Designing a minibinder against a PadR-family regulator

A tyrosine sits on a helix just past a glycine-proline-glycine stretch in the target, a PadR-family transcription regulator N-terminal domain protein from Bacillota. Its side chain offers both an aromatic face and a hydroxyl for hydrogen bonding. Nothing here has been measured in a lab: the structures are predicted, and every effect is judged from the computed interface.

The target sequence is MPREQFQNLTEPMYYILISLIEERCGVDIMASVEEISKGRVKVGPGTLYALLGRFEKEGIIRETEVVGRKRSYIITNKGLEILKDEYNRLILLVEDGKSFLGGYNNGIGK

The starting binder, a helical protein of 93 residues, is GLMTAEEIIEAVLERLREELPGVDVEKYRESLFMLFVMFELPPEEAEELFEKHLGGDISEEALEKYRERFEEDDEELENFLFEKMSEYIRANQ

Structure prediction before any mutation:
């Protein structure tokens, strides 16, 4: 069995953590991810709740308030560090690729 | 306190396996999560979600009554999800 450590963020993880820079409940996170990504990323509730559980166990987010069944979350300082590291990693990837791909339109390919 | 979304959904899936032998209930896991989250949505959005994923209509008034009943009662929520998913599966077999 693999002994997996948290490494690079998947695209849904990245947007979920960005959305949790402000306090949000589950359905607001889904809406925020779709809005921030301009429709490119949609997270289903099963995936969302699984990721929220993992993030909470690893101290990446914390629960802020529970009203009935509605649970709200916010990113922790540990989570912000992970998010910033991923942001910087992506910047490096873009910079490394620029001299080879700089003549192409972003996302269009031609 | 109250059970998590994952605990409720797992309990419902277990009941579905027992009551509907031969059905691959795992394929309905995401639909159950959709049913669960509709109670976190504004009523208009919850109506759309229900119709989209379960093919039926549910009034705003009924959704509010269900929300009130389920807020503090895991058993009632589990029973609701089980009943609605059973109806859907049987209608679509």
């Amino acid at each position: 069995m693999p002994r997996e450590q948290f490494q690079n963020l998947t695209e849904p993880m990245y947007y979920i953590l960005i959305s949790l820079i402000e306090e949000r409940c589950g359905v607001d996170i889904m809406a925020s991810v779709e809005e921030i990504s301009k429709g490119r990323v949609k997270v289903g509730p099963g995936t969302l709740y699984a990721l929220l559980g993992r993030f909470e166990k690893e101290g990446i987010i914390r629960e802020t308030e529970v009203v009935g069944r509605k649970r709200s979350y916010i990113i922790t300082n540990k989570g912000l560090e992970i998010l910033k590291d991923e942001y910087n990693r992506l910047i490096l990837l873009v910079e490394d690729g620029k001299s080879f791909l700089g003549g192409y339109n972003n996302g269009i390919g031609k | 306190g109250l059970m998590t979304a994952e605990e409720i959904i797992e309990a419902v899936l277990e009941r579905l396996r027992e009551e509907l032998p031969g059905v691959d209930v795992e394929k309905y896991r995401e639909s159950l999560f959709m049913l669960f989250v509709m109670f976190e949505l504004p009523p208009e959005e919850a109506e759309e979600l229900f119709e989209k994923h379960l093919g039926g209509d549910i009034s705003e008034e009924a959704l509010e009554k269900y929300r009130e009943r389920f807020e503090e009662d895991d058993e009632e929520l589990e029973n609701f999800l089980f009943e609605k998913m059973s109806e859907y599966i049987r209608a679509n077999q």

Each trial is compared with the parent sequence, the best design up to that point. At the outset, the prediction cannot place the binder on the target with any confidence.

What happens when Glu6, in the binder's first helix, is changed to Trp? The design ranks lower. Tryptophan trades a negative charge for a broad aromatic surface, but neither version has a dependable position on the target, so no particular contact can be blamed.

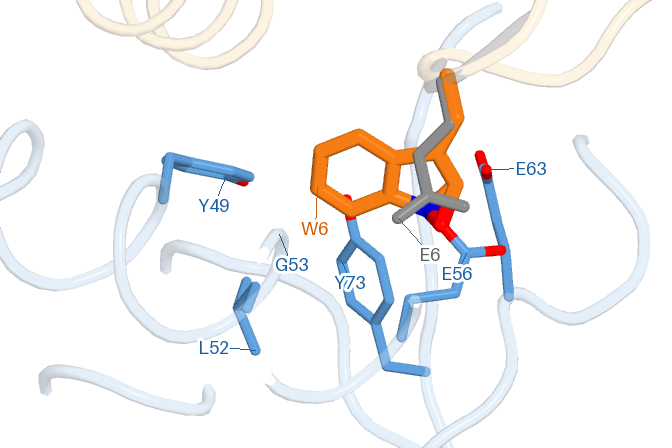
Glu6 to Trp, with the old binder overlaid on the new pose, the old side chain in gray, the new one in orange, and target residues including Tyr49, Gly53 and Glu56 in blue. Only one of the repeated predictions is pictured each time, with dashes for its possible hydrogen bonds; the text goes by what most predictions agree on, which may be fewer bonds.

How does Leu77 to Gly fare in the binder's fifth helix? It is disfavored by the calculation. Glycine removes a hydrophobic side chain and tends to loosen a helix, which may contribute, though the binding arrangement remains unresolved.

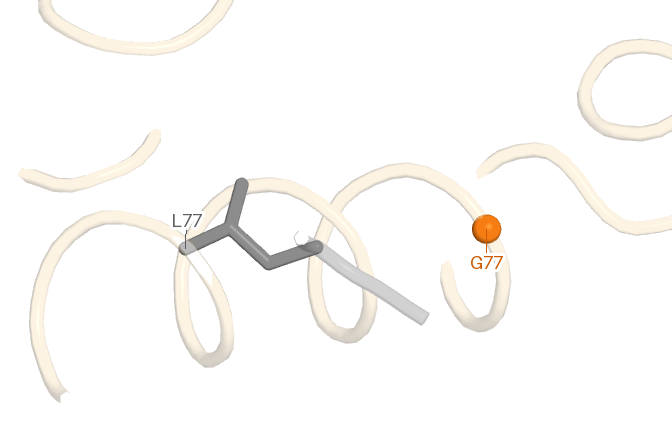
Leu77 to Gly, with the old binder overlaid on the new pose and no target residue near enough to show.

What about Phe33 to Leu, in the binder's second helix? This is a predicted loss. Leucine gives up the aromatic ring while remaining bulky and hydrophobic. The binder still finds no settled position, leaving the cause open.

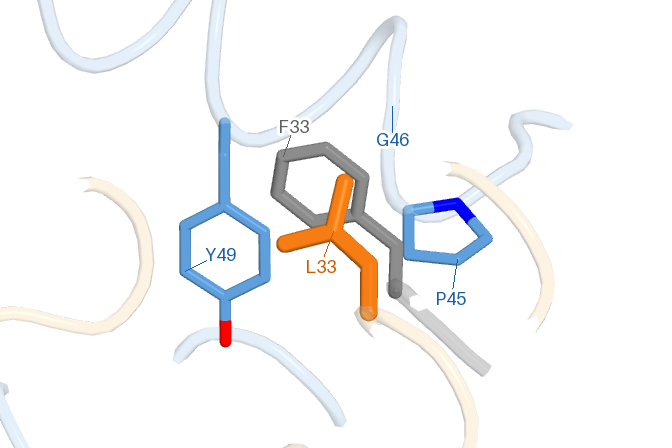
Phe33 to Leu, shown with target Pro45, Gly46 and Tyr49.

What if Phe33 to Tyr is paired with Ile8 to Ser in the first helix? The pair ranks worse. Tyrosine adds a hydroxyl to the ring, while serine puts a small polar group in place of a branched hydrocarbon. With both changed and no reliable complex, their effects cannot be separated.

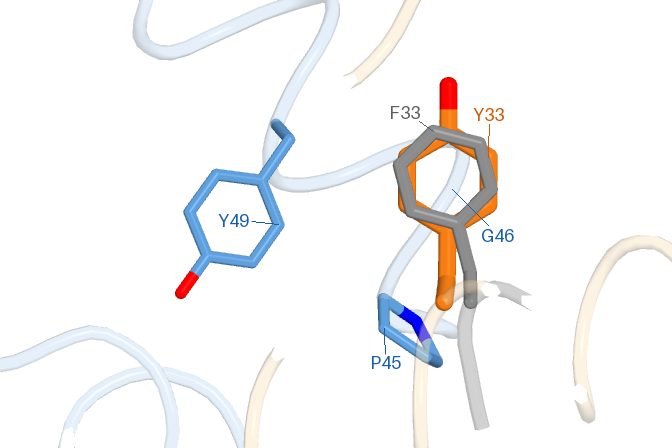
Phe33 to Tyr, shown with target Pro45, Gly46 and Tyr49.

How does the binder respond to Ala5 to Leu in its first helix together with Phe70 to Leu in its fourth? The combination is predicted to destabilize the complex. One position grows and the other loses its ring, but the placement is too uncertain to say which matters.

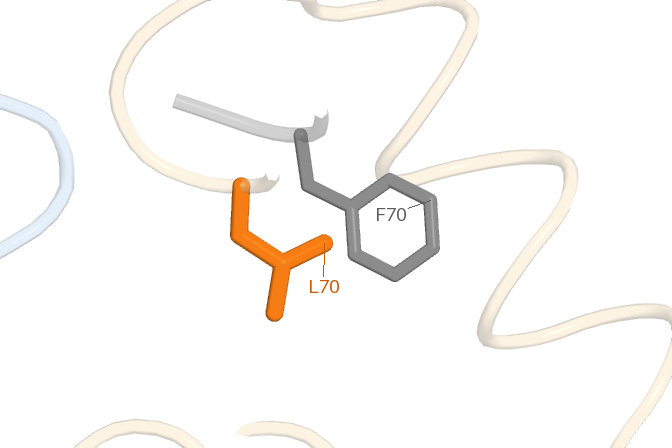
Phe70 to Leu, with no target residue close enough to appear.

What comes of Ile8 to Asp combined with Leu41 to Asn, in the loop after the binder's second helix? The design ranks below the parent sequence. Both substitutions make hydrophobic positions polar, which can be costly wherever a side chain is buried. That is only a possibility here, since no trustworthy interface emerges.

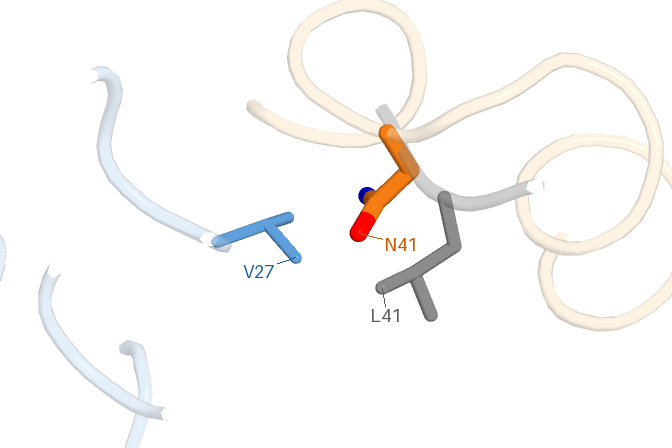
Leu41 to Asn, shown with target Val27.

What is the effect of Glu30 to Ile in the binder's second helix? The calculation disfavors it. Isoleucine has neither the charge of glutamate nor its side-chain hydrogen bonding, but the docking is too ambiguous to tie the result to a lost bond.

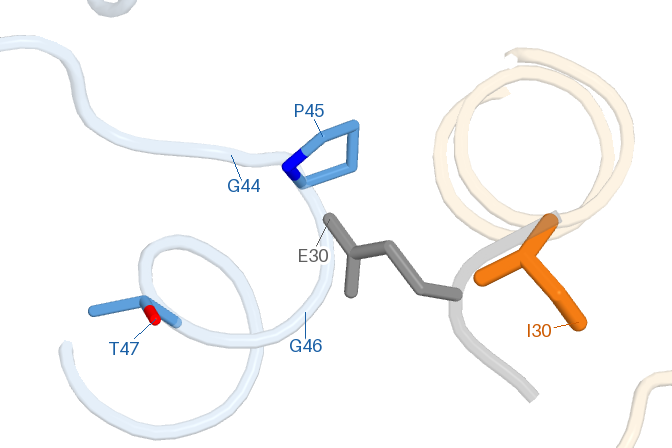
Glu30 to Ile, shown with target Gly44, Pro45, Gly46 and Thr47.

Where do Leu2 to Asn, in the binder's opening loop, and Phe36 to Tyr, in its second helix, leave the design? Together they give a predicted loss. Each adds a polar group that would need a partner if buried. The binder remains without a clear footing, and neither change can be singled out.

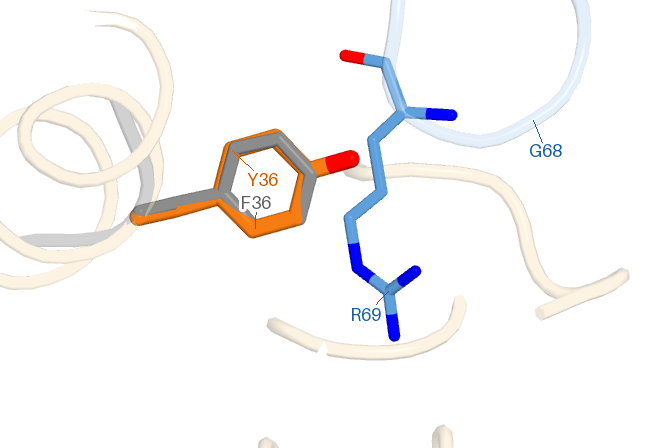
Phe36 to Tyr, with the old binder overlaid on the new pose and target Gly68 and Arg69 shown.

How does Leu41 to Ile, on its own in that loop after the second helix, compare? It ranks worse. The two side chains have the same atoms, but isoleucine branches closer to the backbone. There are no dependable contacts to explain why this should matter.

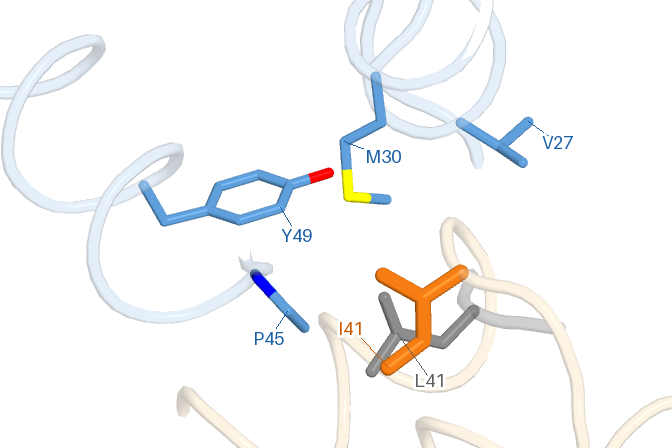
Leu41 to Ile, with the old binder overlaid on the new pose and target Val27, Met30, Pro45 and Tyr49 shown.

What does Asp73 to Glu do in the loop between the binder's fourth and fifth helices? The substitution is disfavored. It keeps the negative charge and extends it by one carbon, and with the binder's location still in doubt, no interface explanation is available.

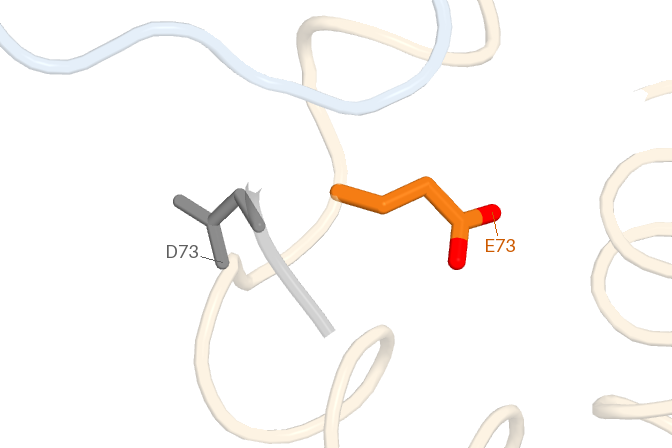
Asp73 to Glu, with the old binder overlaid on the new pose and no target residue in range.

And Glu71 to Pro, in the binder's fourth helix? This design ranks lower. Proline restricts the backbone and lacks the amide hydrogen that a helix uses for bonding, so local distortion is plausible. The prediction again offers no firm complex in which to check.

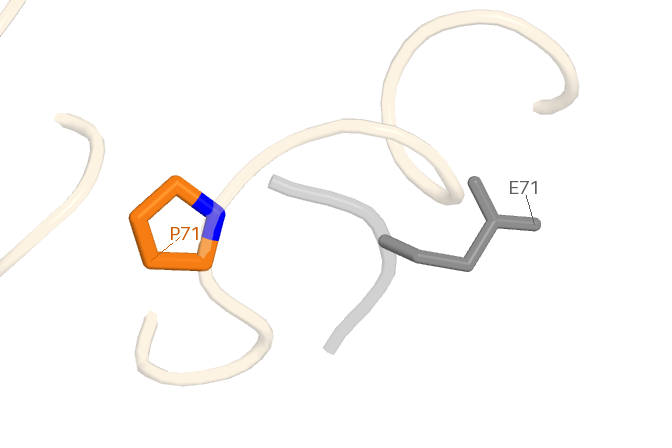
Glu71 to Pro, with the old binder overlaid on the new pose and no target residue nearby.

What happens with Phe33 to Gly in the second helix and Phe70 to Val in the fourth? The pair ranks far higher, and both substitutions are carried into a new parent sequence. The binder now has a defined position. Its Gly33 only grazes target Pro45, Gly46 and Tyr49, while its Val70 makes a backbone hydrogen bond to target Arg69.

One reading is that removing the side chain at 33 lets the second helix approach the target closely, as the bulkier Phe, Leu and Tyr might not. Valine's bond uses the backbone, so any benefit from its side chain is probably indirect. Neither substitution is tested alone, and the credit belongs to the pair.

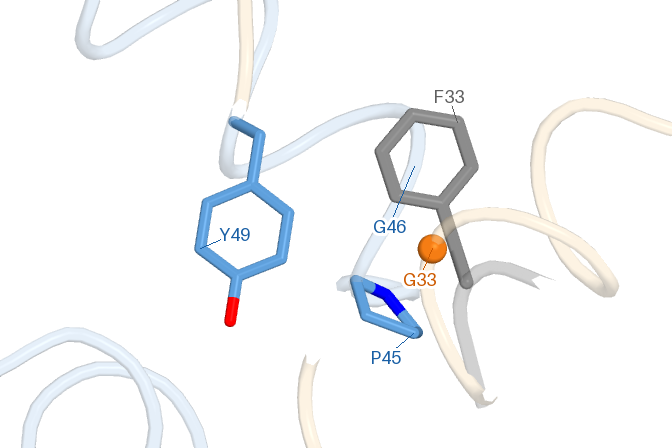
Phe33 to Gly, shown with target Pro45, Gly46 and Tyr49.

How does Leu77 to Phe, in the fifth helix, fare in this parent sequence? The ranking is essentially unchanged, and Leu77 stays. Both side chains rest against target Arg69. An arginine can pack against either aliphatic or aromatic neighbors, which may be why the ring makes little difference.

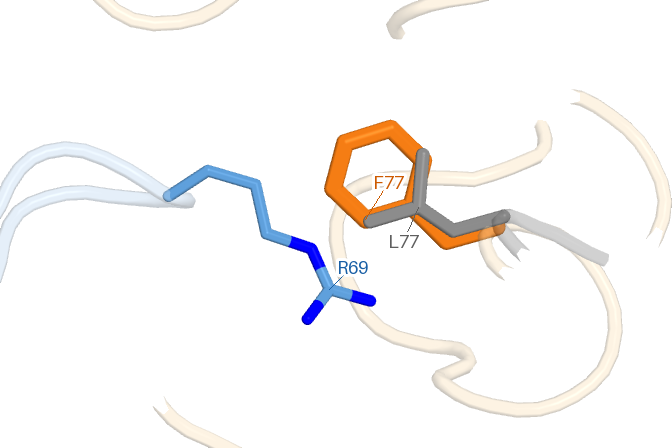
Leu77 to Phe, shown with target Arg69.

What follows from Glu40 to Asp, at the end of the binder's second helix? It is predicted to destabilize the complex and is not kept. Glu40 hydrogen bonds to the backbone of target Gly26 and Val27 and to Tyr49, and lies against Val27 and Lys70. Asp40 retains only the interactions with Val27, and neighboring binder Leu41 loses its own packing on that residue.

Since the charge is the same, reach is the likely explanation. Backbone amides are good partners for a carboxylate, but the shorter side chain seems unable to span from them to the tyrosine.

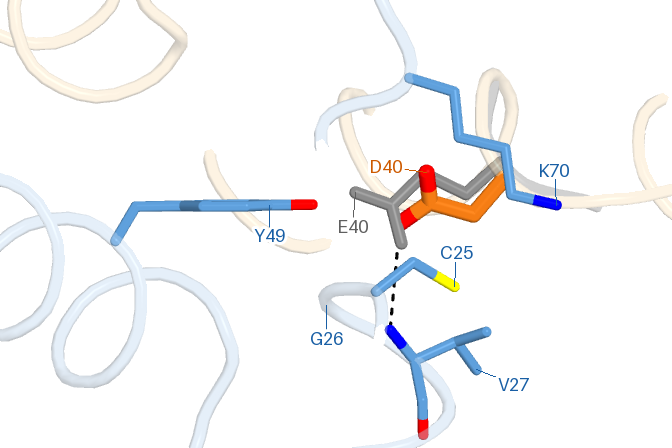
Glu40 to Asp, shown with target Cys25, Gly26, Val27, Tyr49 and Lys70.

What does Glu71 to Gln do in the fourth helix? It ranks about level with the parent sequence, which stays in place. Binder Glu71 lies against target Gly68 and makes a backbone hydrogen bond to Arg69, whereas Gln71 merely brushes both. This suggests that neither the charge nor those contacts are essential on their own.

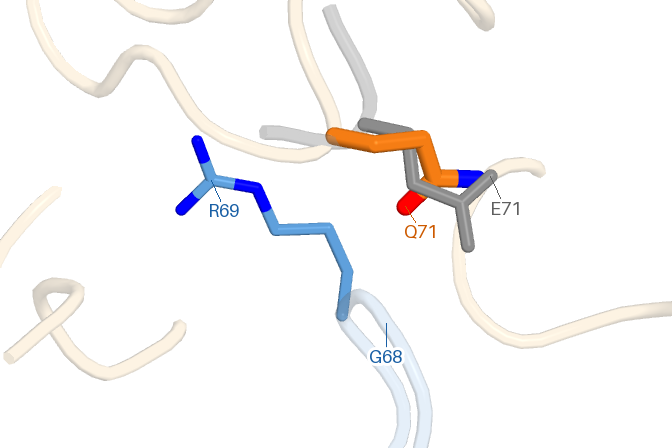
Glu71 to Gln, shown with target Gly68 and Arg69.

What if Glu71 to Asn comes with Asp73 to Ala in the following loop? The result is a large predicted loss, and both are discarded. Asn71 makes only glancing contact with target Arg69, and Ala73 has no consistent contact, so the backbone hydrogen bonds from both positions to Arg69 disappear. Farther away, binder Thr4 loses target Arg71, and binder Val37 loses Pro45.

Aspartate often holds a loop in shape by bonding to nearby backbone, so its removal might unsettle the whole arrangement. The tolerance of Gln71 makes position 73 a suspect, but asparagine is shorter than glutamine and could also be responsible.

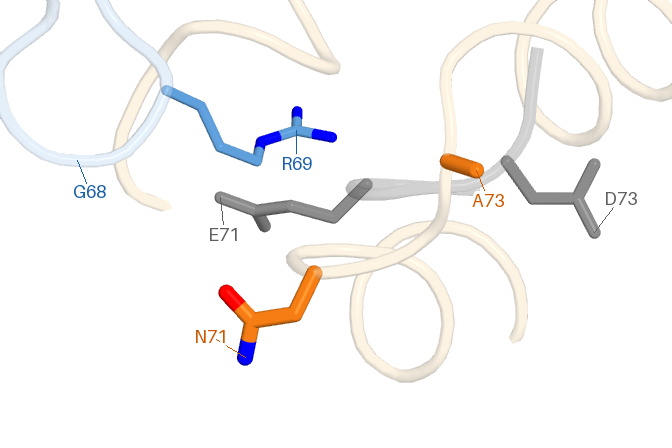
Glu71 to Asn and Asp73 to Ala, shown with target Gly68 and Arg69.

How does Val37 to Met fare in the binder's second helix? It is a predicted gain and joins the parent sequence. Val37 packs against target Pro45 and Tyr49, and Met37 keeps both while extending to Val27 and Met30. The longer, flexible side chain probably fills this hydrophobic patch more completely. Binder Glu40 gives up its packing on Val27 but keeps its hydrogen bonds.

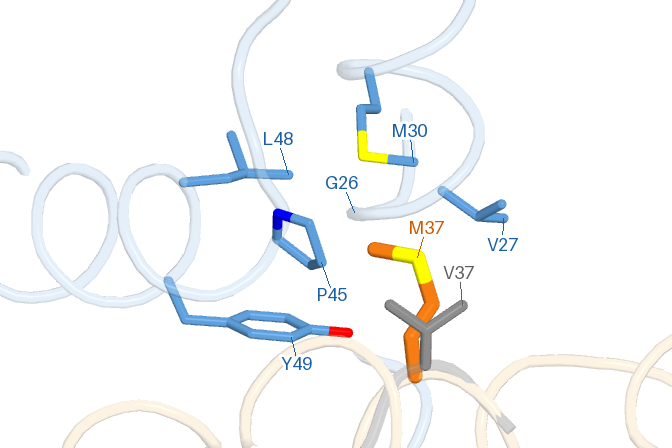
Val37 to Met, shown with target residues including Val27, Met30, Pro45 and Tyr49.

The best design overall carries Phe33 to Gly, Val37 to Met and Phe70 to Val. It ranks far above the start, and its interface is predicted with confidence.

Its sequence is GLMTAEEIIEAVLERLREELPGVDVEKYRESLGMLFMMFELPPEEAEELFEKHLGGDISEEALEKYRERVEEDDEELENFLFEKMSEYIRANQ

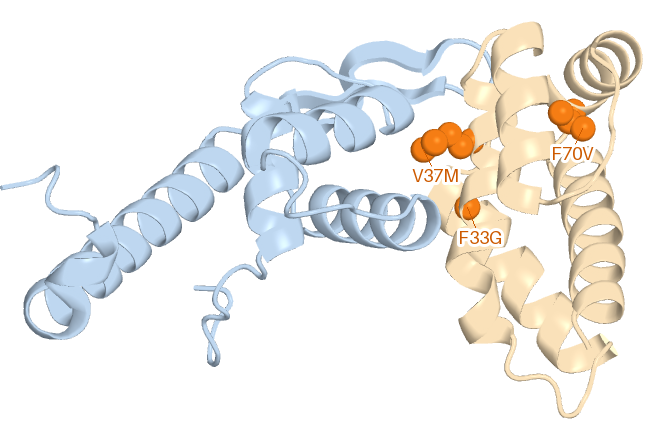
The whole final complex, with the target in pale blue, the binder in pale orange and the side chains that differ from the start as orange spheres.

What, then, does this target want from a binder? The predictions favor close packing around target Tyr49, supplied here by binder Ala5, Glu6, Ile9, Phe36, Met37 and Glu40. They favor a long hydrophobic side chain at binder position 37, reaching target Val27, Met30 and Pro45, and a full-length glutamate at 40, linking the Gly26 and Val27 backbone to Tyr49. Glycine at 33 and valine at 70 are favored as a pair.

Polar contacts surround this center in the model. Binder Glu30 hydrogen bonds to target Gly46 and Thr47, and binder Glu6 forms a salt bridge with target Lys57. Target Arg69 is a second hub, with backbone hydrogen bonds from binder Val70 and Asp73, a salt bridge from Asp74, and packing from Leu2, Phe39 and Leu77. Most of these contacts are not tested individually in a well-placed complex, so their separate worth is uncertain.

The calculation tolerates Gln at binder position 71 and Phe at 77. It argues against shortening Glu40, against combining Asn71 with Ala73 and, more tentatively, against a bulky side chain at 33, facing the target's Pro45 and Gly46.